The target is the BTB domain of BTB and MATH domain-containing protein 40 from Caenorhabditis elegans: TDMTIVAGPLDGEREQFRVHAYKLRAHSDVFQMMLSHTEMRENQEKRIEILDFSPTSVRAMVEFIYAGVIKSDI

The starting binder is a 124-residue nanobody: QVQLQESGGGLVQPGGSLRLSCAASGRSISSDILGWFRQAPGKGREFVASINTRDGSTDYTDSVKGRFTISRDNAKNTMYLQMNNLKPEDTATYYCARALWIVDLRDLRGYGHWGQGTQVTVSS

Co-folded model of the target and the binder:
Amino acid sequence: TDMTIVAGPLDGEREQFRVHAYKLRAHSDVFQMMLSHTEMRENQEKRIEILDFSPTSVRAMVEFIYAGVIKSDI
Amino acid sequence: QVQLQESGGGLVQPGGSLRLSCAASGRSISSDILGWFRQAPGKGREFVASINTRDGSTDYTDSVKGRFTISRDNAKNTMYLQMNNLKPEDTATYYCARALWIVDLRDLRGYGHWGQGTQVTVSS
């Protein structure tokens, strides 16, 4: 892992997810666009704060990116 | 959803001062990251300052450090930008916005709920 997602509002429950930047970029044009300038302009913390979504929603997204399926058939 | 409205812009001579306000409605801003951006005619929108309203921490673009002060009053649900020693280069439309996604606090792409802007003109 080379990056941390911090999810949740500042005054609520917040969770951290250790992720790989290349997986985020591969699965989302939004992440690819948002991460490109950070790599070019800064030698800083590799971190994304997502303030407008719950940790539960962000966890589901990360699990989808990594495992492909959140839920399997019975 | 939050709605943001800027006010306090105007015409001022070089060296003068203005105080901008960003009034929020629809939700409390007491635990948000808010920012001021500005756009001069023919140019892109650029970062001016940000504040974490929960802990009060701030960030400023270099050209305004020492002259501009961002602050908030959580009880009034309002953020402010005190602009001192204004220069012609500060002429722009000033916008406030709320951070939704942060990779870089100075990157406008992570902000939303933009206000409509207030004009600041610094001219002799």

The target site combines helical residues (Met33, Met34, Leu35), a strand (Arg47 to Ile50) and loop residues (Leu10, Asp11, Ser36, Thr38, Leu51, Asp52). Every structure here is predicted, and every binding outcome is computed from those structures rather than measured.

Numbering is sequential along each chain, with no antibody scheme. Each step edits the working design, the best binder so far. At first this is the starting nanobody, which has no reliably modelled position on the target.

## Step 1: CDR1 and CDR3

What follows from p.Ser31Gly, p.Trp101Phe, p.Val103Ala and p.Asp104Ser, all at residues with no established contacts? Computed binding goes down. These smaller side chains still give no dependable pose, so contacts cannot explain the decline.

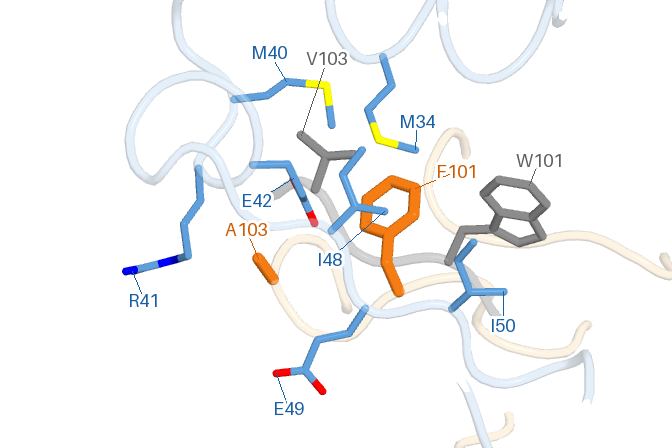
p.Trp101Phe and p.Val103Ala near target Met34, Ile48 and Ile50, with old side chains gray, new ones orange and target residues blue. Only one of the repeated predictions is pictured each time, with dashes for its possible hydrogen bonds; a bond that most other predictions lack is treated as absent in the text.

## Step 2: positions 101 and 107

What about p.Trp101Ala with p.Asp107Trp, at CDR3 residues whose partners are unknown? The pair is predicted to be damaging. Placement remains uncertain, leaving no structural explanation, and the starting design stays.

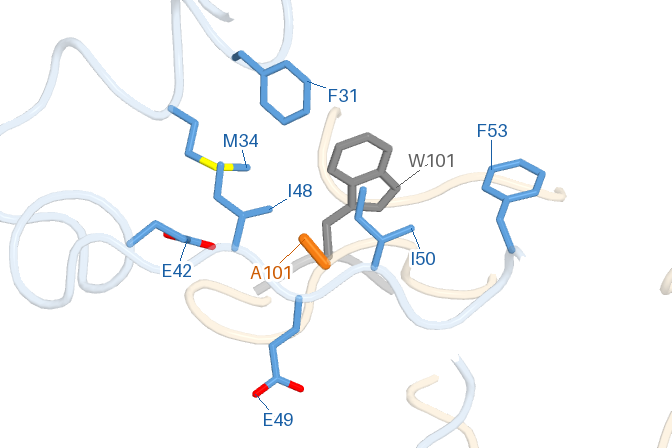
p.Trp101Ala with target Met34, Ile48 and Ile50.

## Step 3: positions 54 and 100

How do p.Arg54Lys in CDR2 and p.Leu100Arg in CDR3 fare, again with no known contacts beforehand? They are expected to enhance affinity greatly, and both enter the working design.

A credible complex now emerges. Lys54 hydrogen-bonds to the backbone of target Leu10. Arg100 makes backbone-to-backbone hydrogen bonds with target Leu51 and Asp52, and also rests against Asp52 and forms a salt bridge with it. Anchoring separate target loops may settle the binder, though this step cannot divide the credit.

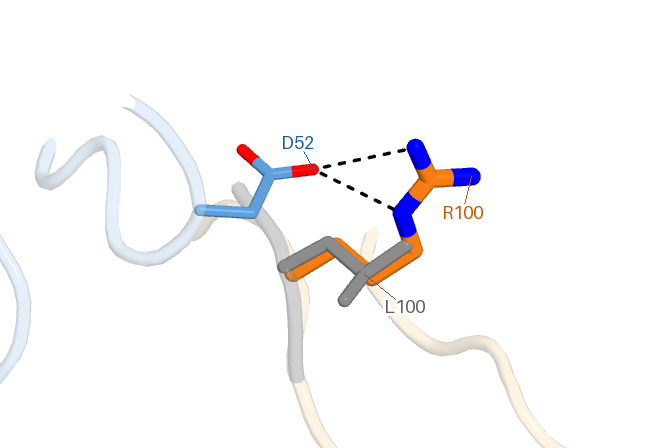
p.Leu100Arg with target Asp52.

## Step 4: positions 104 and 109

What do p.Asp104Tyr and p.Arg109Thr do? In CDR3, Asp104 forms a salt bridge with target Arg41, while Arg109 hydrogen-bonds to target Ser36 and the Met33 backbone. Computed binding drops sharply, and the pose becomes unreliable. Tyrosine lacks the negative charge and threonine lacks arginine's reach; either could matter.

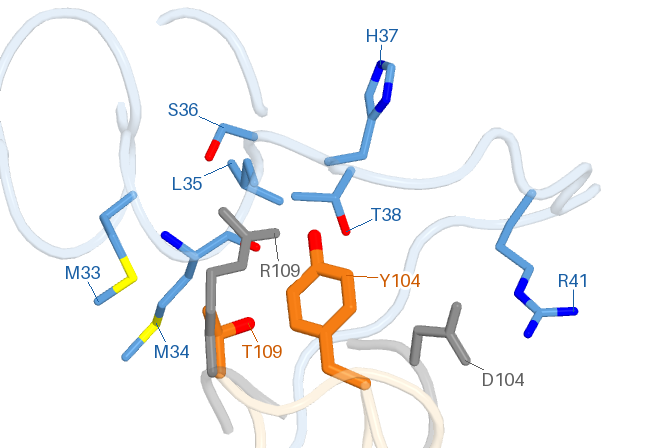
p.Asp104Tyr and p.Arg109Thr overlaid on the earlier pose, with target Met33, Ser36 and Arg41.

## Step 5: positions 31, 99, 103 and 109

How does the binder take p.Ser31Thr, p.Ala99Ser, p.Val103Leu and p.Arg109Ser? On the target, Ser31 lies against Asp11, Ala99 grazes Leu51, Val103 nestles against Met34 and Ile48, and Arg109 bonds to Met33 and Ser36. This is a much poorer predicted binder, with no trustworthy placement. Shortening Arg109 or crowding position 103 could be responsible, but no edit is isolated.

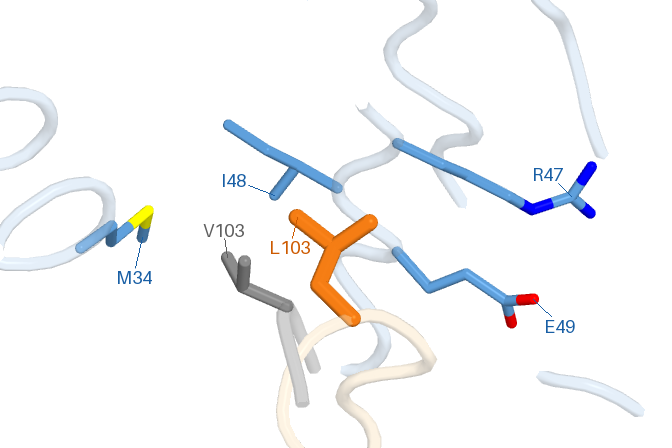
p.Val103Leu overlaid on the earlier pose, with target Met34 and Ile48.

## Step 6: positions 31, 104, 106 and 109

What comes of p.Ser31Met, p.Asp104Glu, p.Arg106Pro and p.Arg109Gly? Ser31 touches target Asp11, Asp104 pairs with target Arg41, Arg106 has no lasting partner, and Arg109 bonds to target Met33 and Ser36. The set is predicted to be severely damaging, and the docking is no longer clear. Glutamate preserves the charge at 104, but glycine removes Arg109's side chain, and proline may distort CDR3.

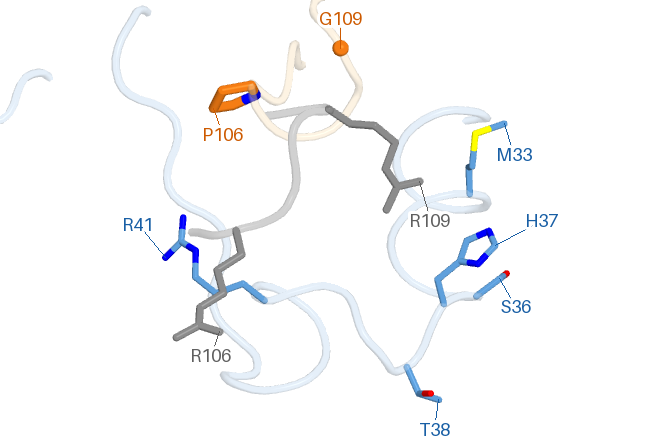
p.Arg109Gly and p.Arg106Pro with target Met33, Ser36 and Arg41.

## Step 7: positions 31 and 54

What happens with p.Ser31Gly and p.Lys54Arg, where Ser31 meets target Asp11 and Lys54 bonds to the target's Leu10 backbone? Computed binding falls steeply, and no firm pose remains. Arginine keeps the positive charge, so lysine's slimmer tip may matter, although glycine could also loosen CDR1.

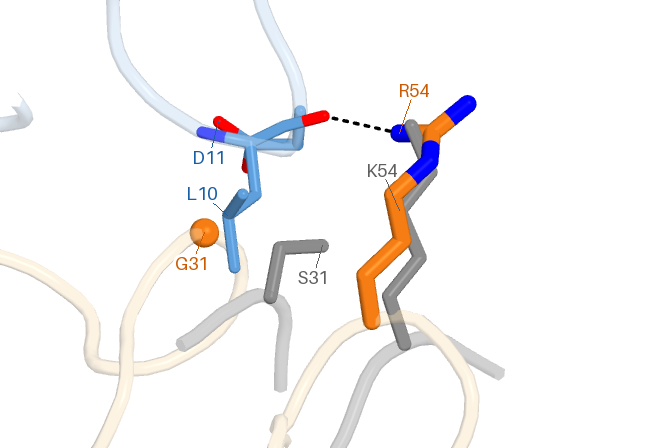
p.Lys54Arg and p.Ser31Gly with target Leu10 and Asp11.

## Step 8: position 100

What is the effect of p.Arg100Phe, at the residue that bonds to the backbone of target Leu51 and Asp52 and pairs with Asp52's charge? It is expected to reduce affinity greatly, and the complex cannot be modelled with confidence. Phenylalanine could still offer backbone bonds, so the arginine side chain itself seems important beside this acidic loop.

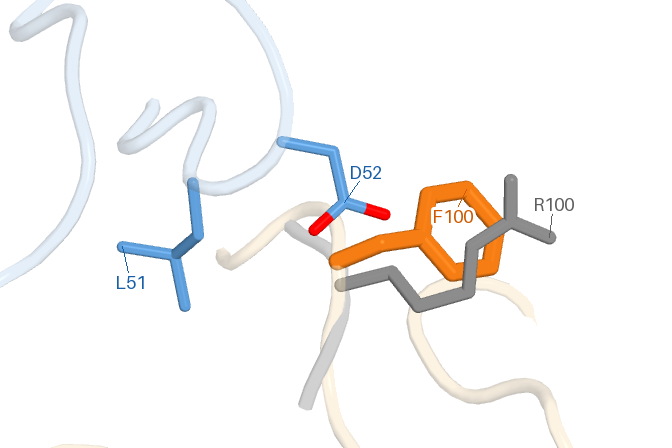
p.Arg100Phe with target Leu51 and Asp52.

## Step 9: positions 99 and 104

Where do p.Ala99Leu and p.Asp104Asn lead, given that Ala99 brushes target Leu51 and Asp104 pairs with target Arg41? They give a far poorer predicted binder whose position is uncertain. Asparagine keeps aspartate's size without its charge, while leucine may crowd the base of CDR3.

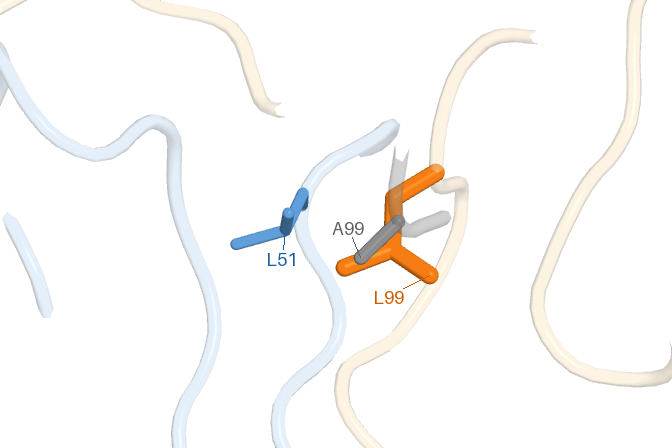
p.Ala99Leu with target Leu51.

## Step 10: positions 32 and 101

What do p.Asp32Asn and p.Trp101Thr bring? Asp32 in CDR1 only skims target Leu10, whereas Trp101 lies against target Met33 and Met34. Computed binding goes down heavily, leaving no convincing pose. Threonine probably cannot cover the methionines as a broad ring does, though the edit at 32 may contribute.

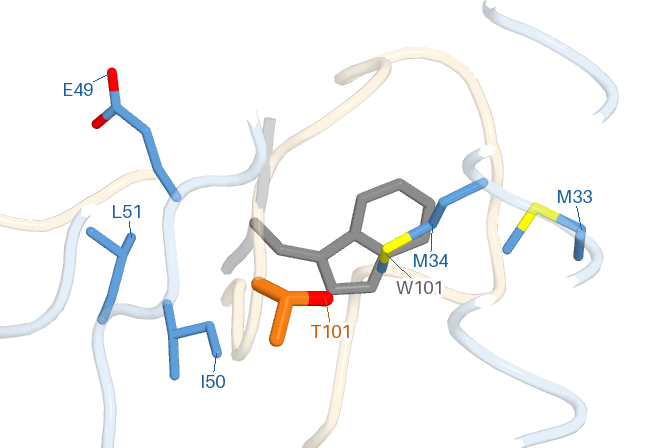
p.Trp101Thr with target Met33, Met34 and Ile50.

## Step 11: position 32

How does p.Asp32Met fare alone, replacing a residue in marginal contact with target Leu10? It is predicted to be strongly damaging, and the binder loses its defined placement. So slight a contact does not explain this; the effect may depend on neighbouring CDR1 residues.

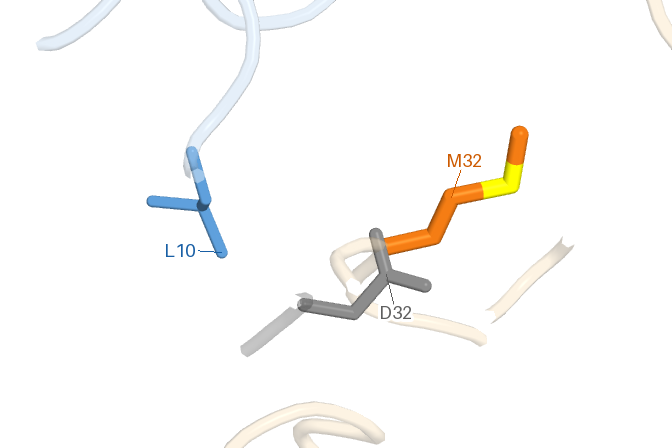
p.Asp32Met with target Leu10.

## Step 12: position 103

What does p.Val103Glu do where valine sits against target Met34 and Ile48? The variant is a much poorer predicted binder, without a reliable pose. Burying a carboxylate among nonpolar side chains is costly, which likely accounts for the loss.

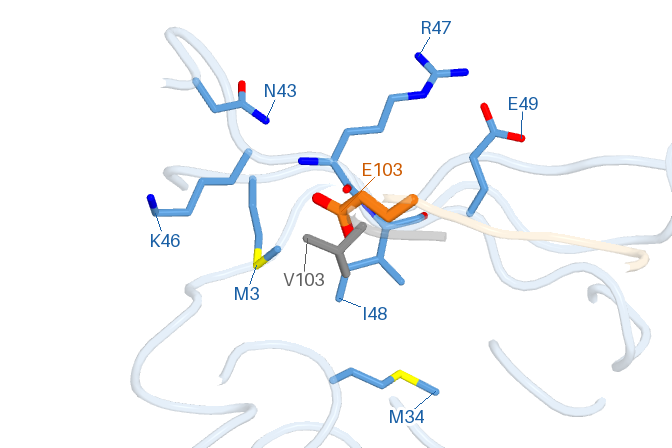
p.Val103Glu overlaid on the earlier pose, with target Met34, Arg47 and Ile48.

## Step 13: position 54

What follows from p.Lys54Ile, at the residue hydrogen-bonded to the target's Leu10 backbone? Predicted affinity is greatly reduced. Ile54 rests on Leu10 without the hydrogen bond, and binder Ile33 loses its contact with target Leu51. Nonpolar packing apparently cannot replace lysine's well-placed amino group.

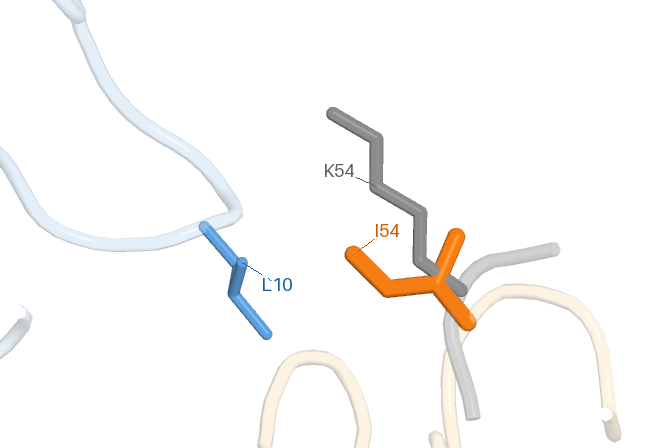
p.Lys54Ile with target Leu10.

## Step 14: positions 32 and 104

What about p.Asp32Ser with p.Asp104Tyr, replacing a light touch on target Leu10 and the salt bridge to target Arg41? The pair is expected to reduce affinity markedly, and no pose stands out. Losing the bridge is one possible cause, but position 32 is sensitive too.

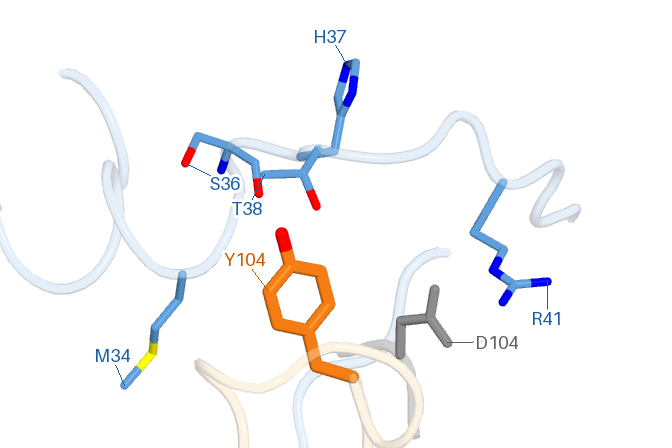
p.Asp104Tyr overlaid on the earlier pose, with target Ser36, Thr38 and Arg41.

## Step 15: position 101

How does p.Trp101Phe alone affect a residue that covers target Met33 and Met34? Computed binding goes down a long way.

Phe101 contacts target Val30, Met34 and Ile50, but no longer Met33. Binder Ile102 gains packing with target Glu49, and Arg109 gains it with target Met34 while losing its hydrogen bond to Ser36. The smaller ring seems to seat CDR3 differently, and the new contacts do not compensate.

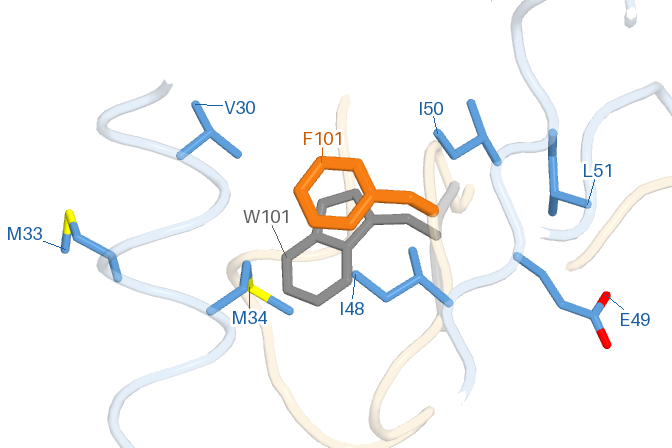
p.Trp101Phe with target Val30, Met33, Met34 and Ile50.

## Step 16: positions 32, 100, 102 and 104

What results from p.Asp32Ile, p.Arg100His, p.Ile102Asn and p.Asp104Tyr? Asp32 skims target Leu10, Arg100 holds target Leu51 and Asp52, and Asp104 pairs with target Arg41. Ile102 bonds backbone to backbone with target Glu49 and leans on Leu51. The combination is predicted to be highly damaging, and placement becomes doubtful. Charge pairing and nonpolar packing change together, so the blame cannot be assigned.

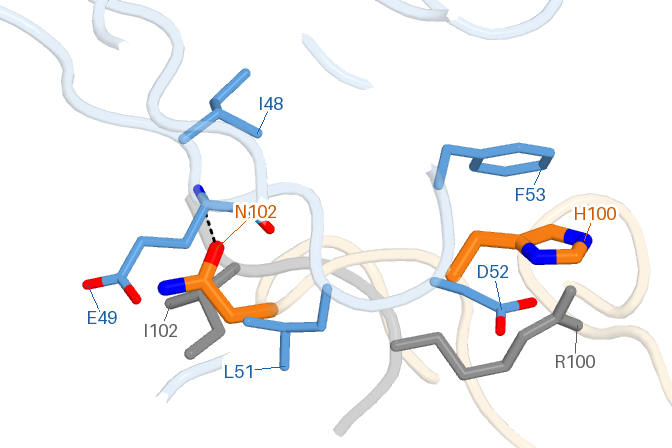
p.Arg100His and p.Ile102Asn with target Glu49, Leu51 and Asp52.

## Step 17: position 106

What does p.Arg106Gln do at a CDR3 residue with no lasting target contact? The edit is predicted to be advantageous and joins the working design. Gln106 has no stable partner either, so contacts do not explain the gain. Removing a positive charge near target Arg41 may ease repulsion.

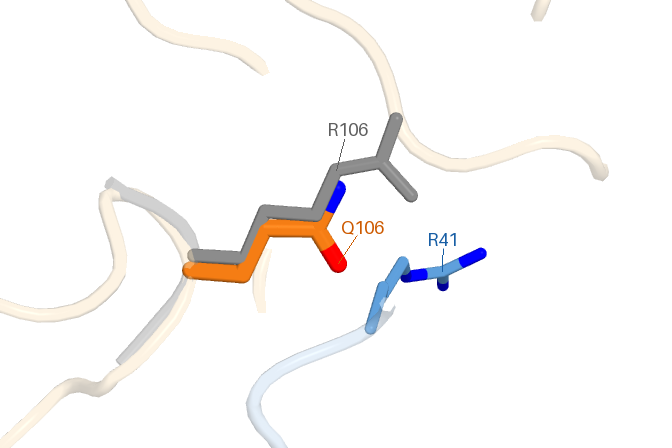
p.Arg106Gln with target Arg41.

## Step 18: positions 52 and 100

How do p.Asn52Phe and p.Arg100Lys fare? Binder Asn52 in CDR2 grazes target Leu10, and Arg100 engages target Leu51 and Asp52. Computed binding falls sharply, and the pose is no longer dependable. Lysine retains the charge but lacks arginine's flat, hydrogen-bonding tip; alternatively, phenylalanine may crowd Leu10.

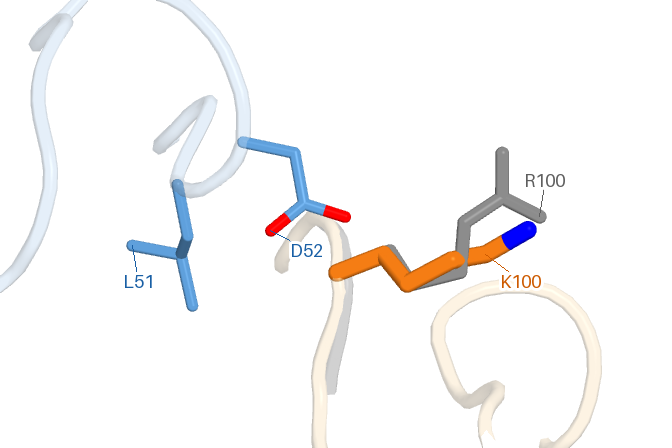
p.Arg100Lys with target Leu51 and Asp52.

## Step 19: positions 31, 32, 33 and 105

What comes of p.Ser31Ala, p.Asp32Met, p.Ile33Thr and p.Leu105Ile? Ser31 touches target Asp11, Asp32 skims target Leu10, Ile33 rests on Leu10, and Leu105 has no regular partner. The result is a better predicted binder, and all four edits are kept.

Ala31 now lies against both Leu10 and Asp11. Met32 grazes Leu10, Thr33 lightly touches Leu10 and Leu51, and Ile105 remains without a steady contact. Binder Arg98 loses a salt bridge with target Asp52. CDR1 may fit the target loop better as a whole, but no single edit earns the credit. Since p.Asp32Met alone lowers computed binding in step 11, its effect evidently depends on context.

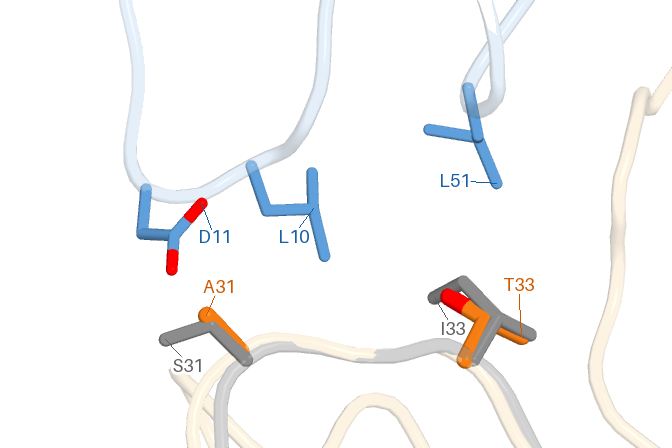
p.Ser31Ala and p.Ile33Thr with target Leu10, Asp11 and Leu51.

## The resulting design

The best design carries the edits from steps 3, 17 and 19. It has a confidently modelled interface and far better computed binding than the start.

Its sequence is: QVQLQESGGGLVQPGGSLRLSCAASGRSISAMTLGWFRQAPGKGREFVASINTKDGSTDYTDSVKGRFTISRDNAKNTMYLQMNNLKPEDTATYYCARARWIVDIQDLRGYGHWGQGTQVTVSS

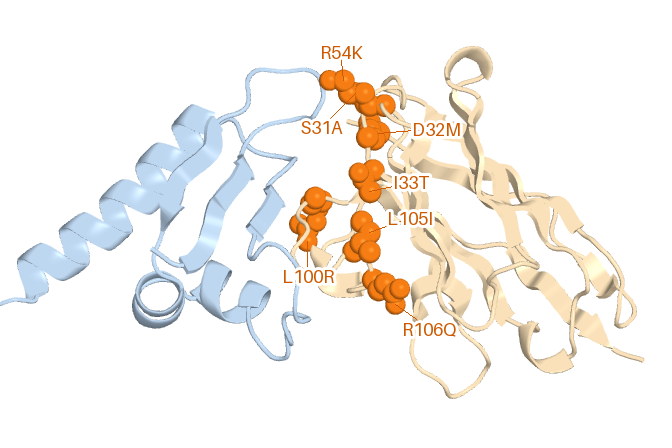
The whole final complex, with the target pale blue, the binder pale orange and side chains that differ from the start as orange spheres.

## What this target wants

At the target's Leu10–Asp11 loop, the predictions favor Lys54, which bonds to the Leu10 backbone and packs against that residue. Small Ala31 fits against the loop, and binder Arg27 forms a salt bridge with Asp11.

Along the target's strand and the adjoining loop, they favor CDR3 backbone pairing: Arg100 with target Leu51, and Ile102 with target Glu49. Ile102 also offers a nonpolar side chain to Leu51. Arginine is the preferred residue at 100, although its earlier salt bridge with target Asp52 is not among the final contacts.

Around the target's helix, they favor the large ring of Trp101 on Met33 and Met34, and compact, nonpolar Val103 against Leu35 and Ile48. Long, polar Arg109 hydrogen-bonds to the target's Met33 backbone and to Ser36. Nearby, neutral Gln106 is preferred to arginine.

The single edits argue against isoleucine at 54, phenylalanine at 100 or 101, glutamate at 103, and methionine at 32 on its own. Replacing Asp104 or Arg109 always accompanies lower computed binding, but only alongside other edits, so the case for keeping them is less certain.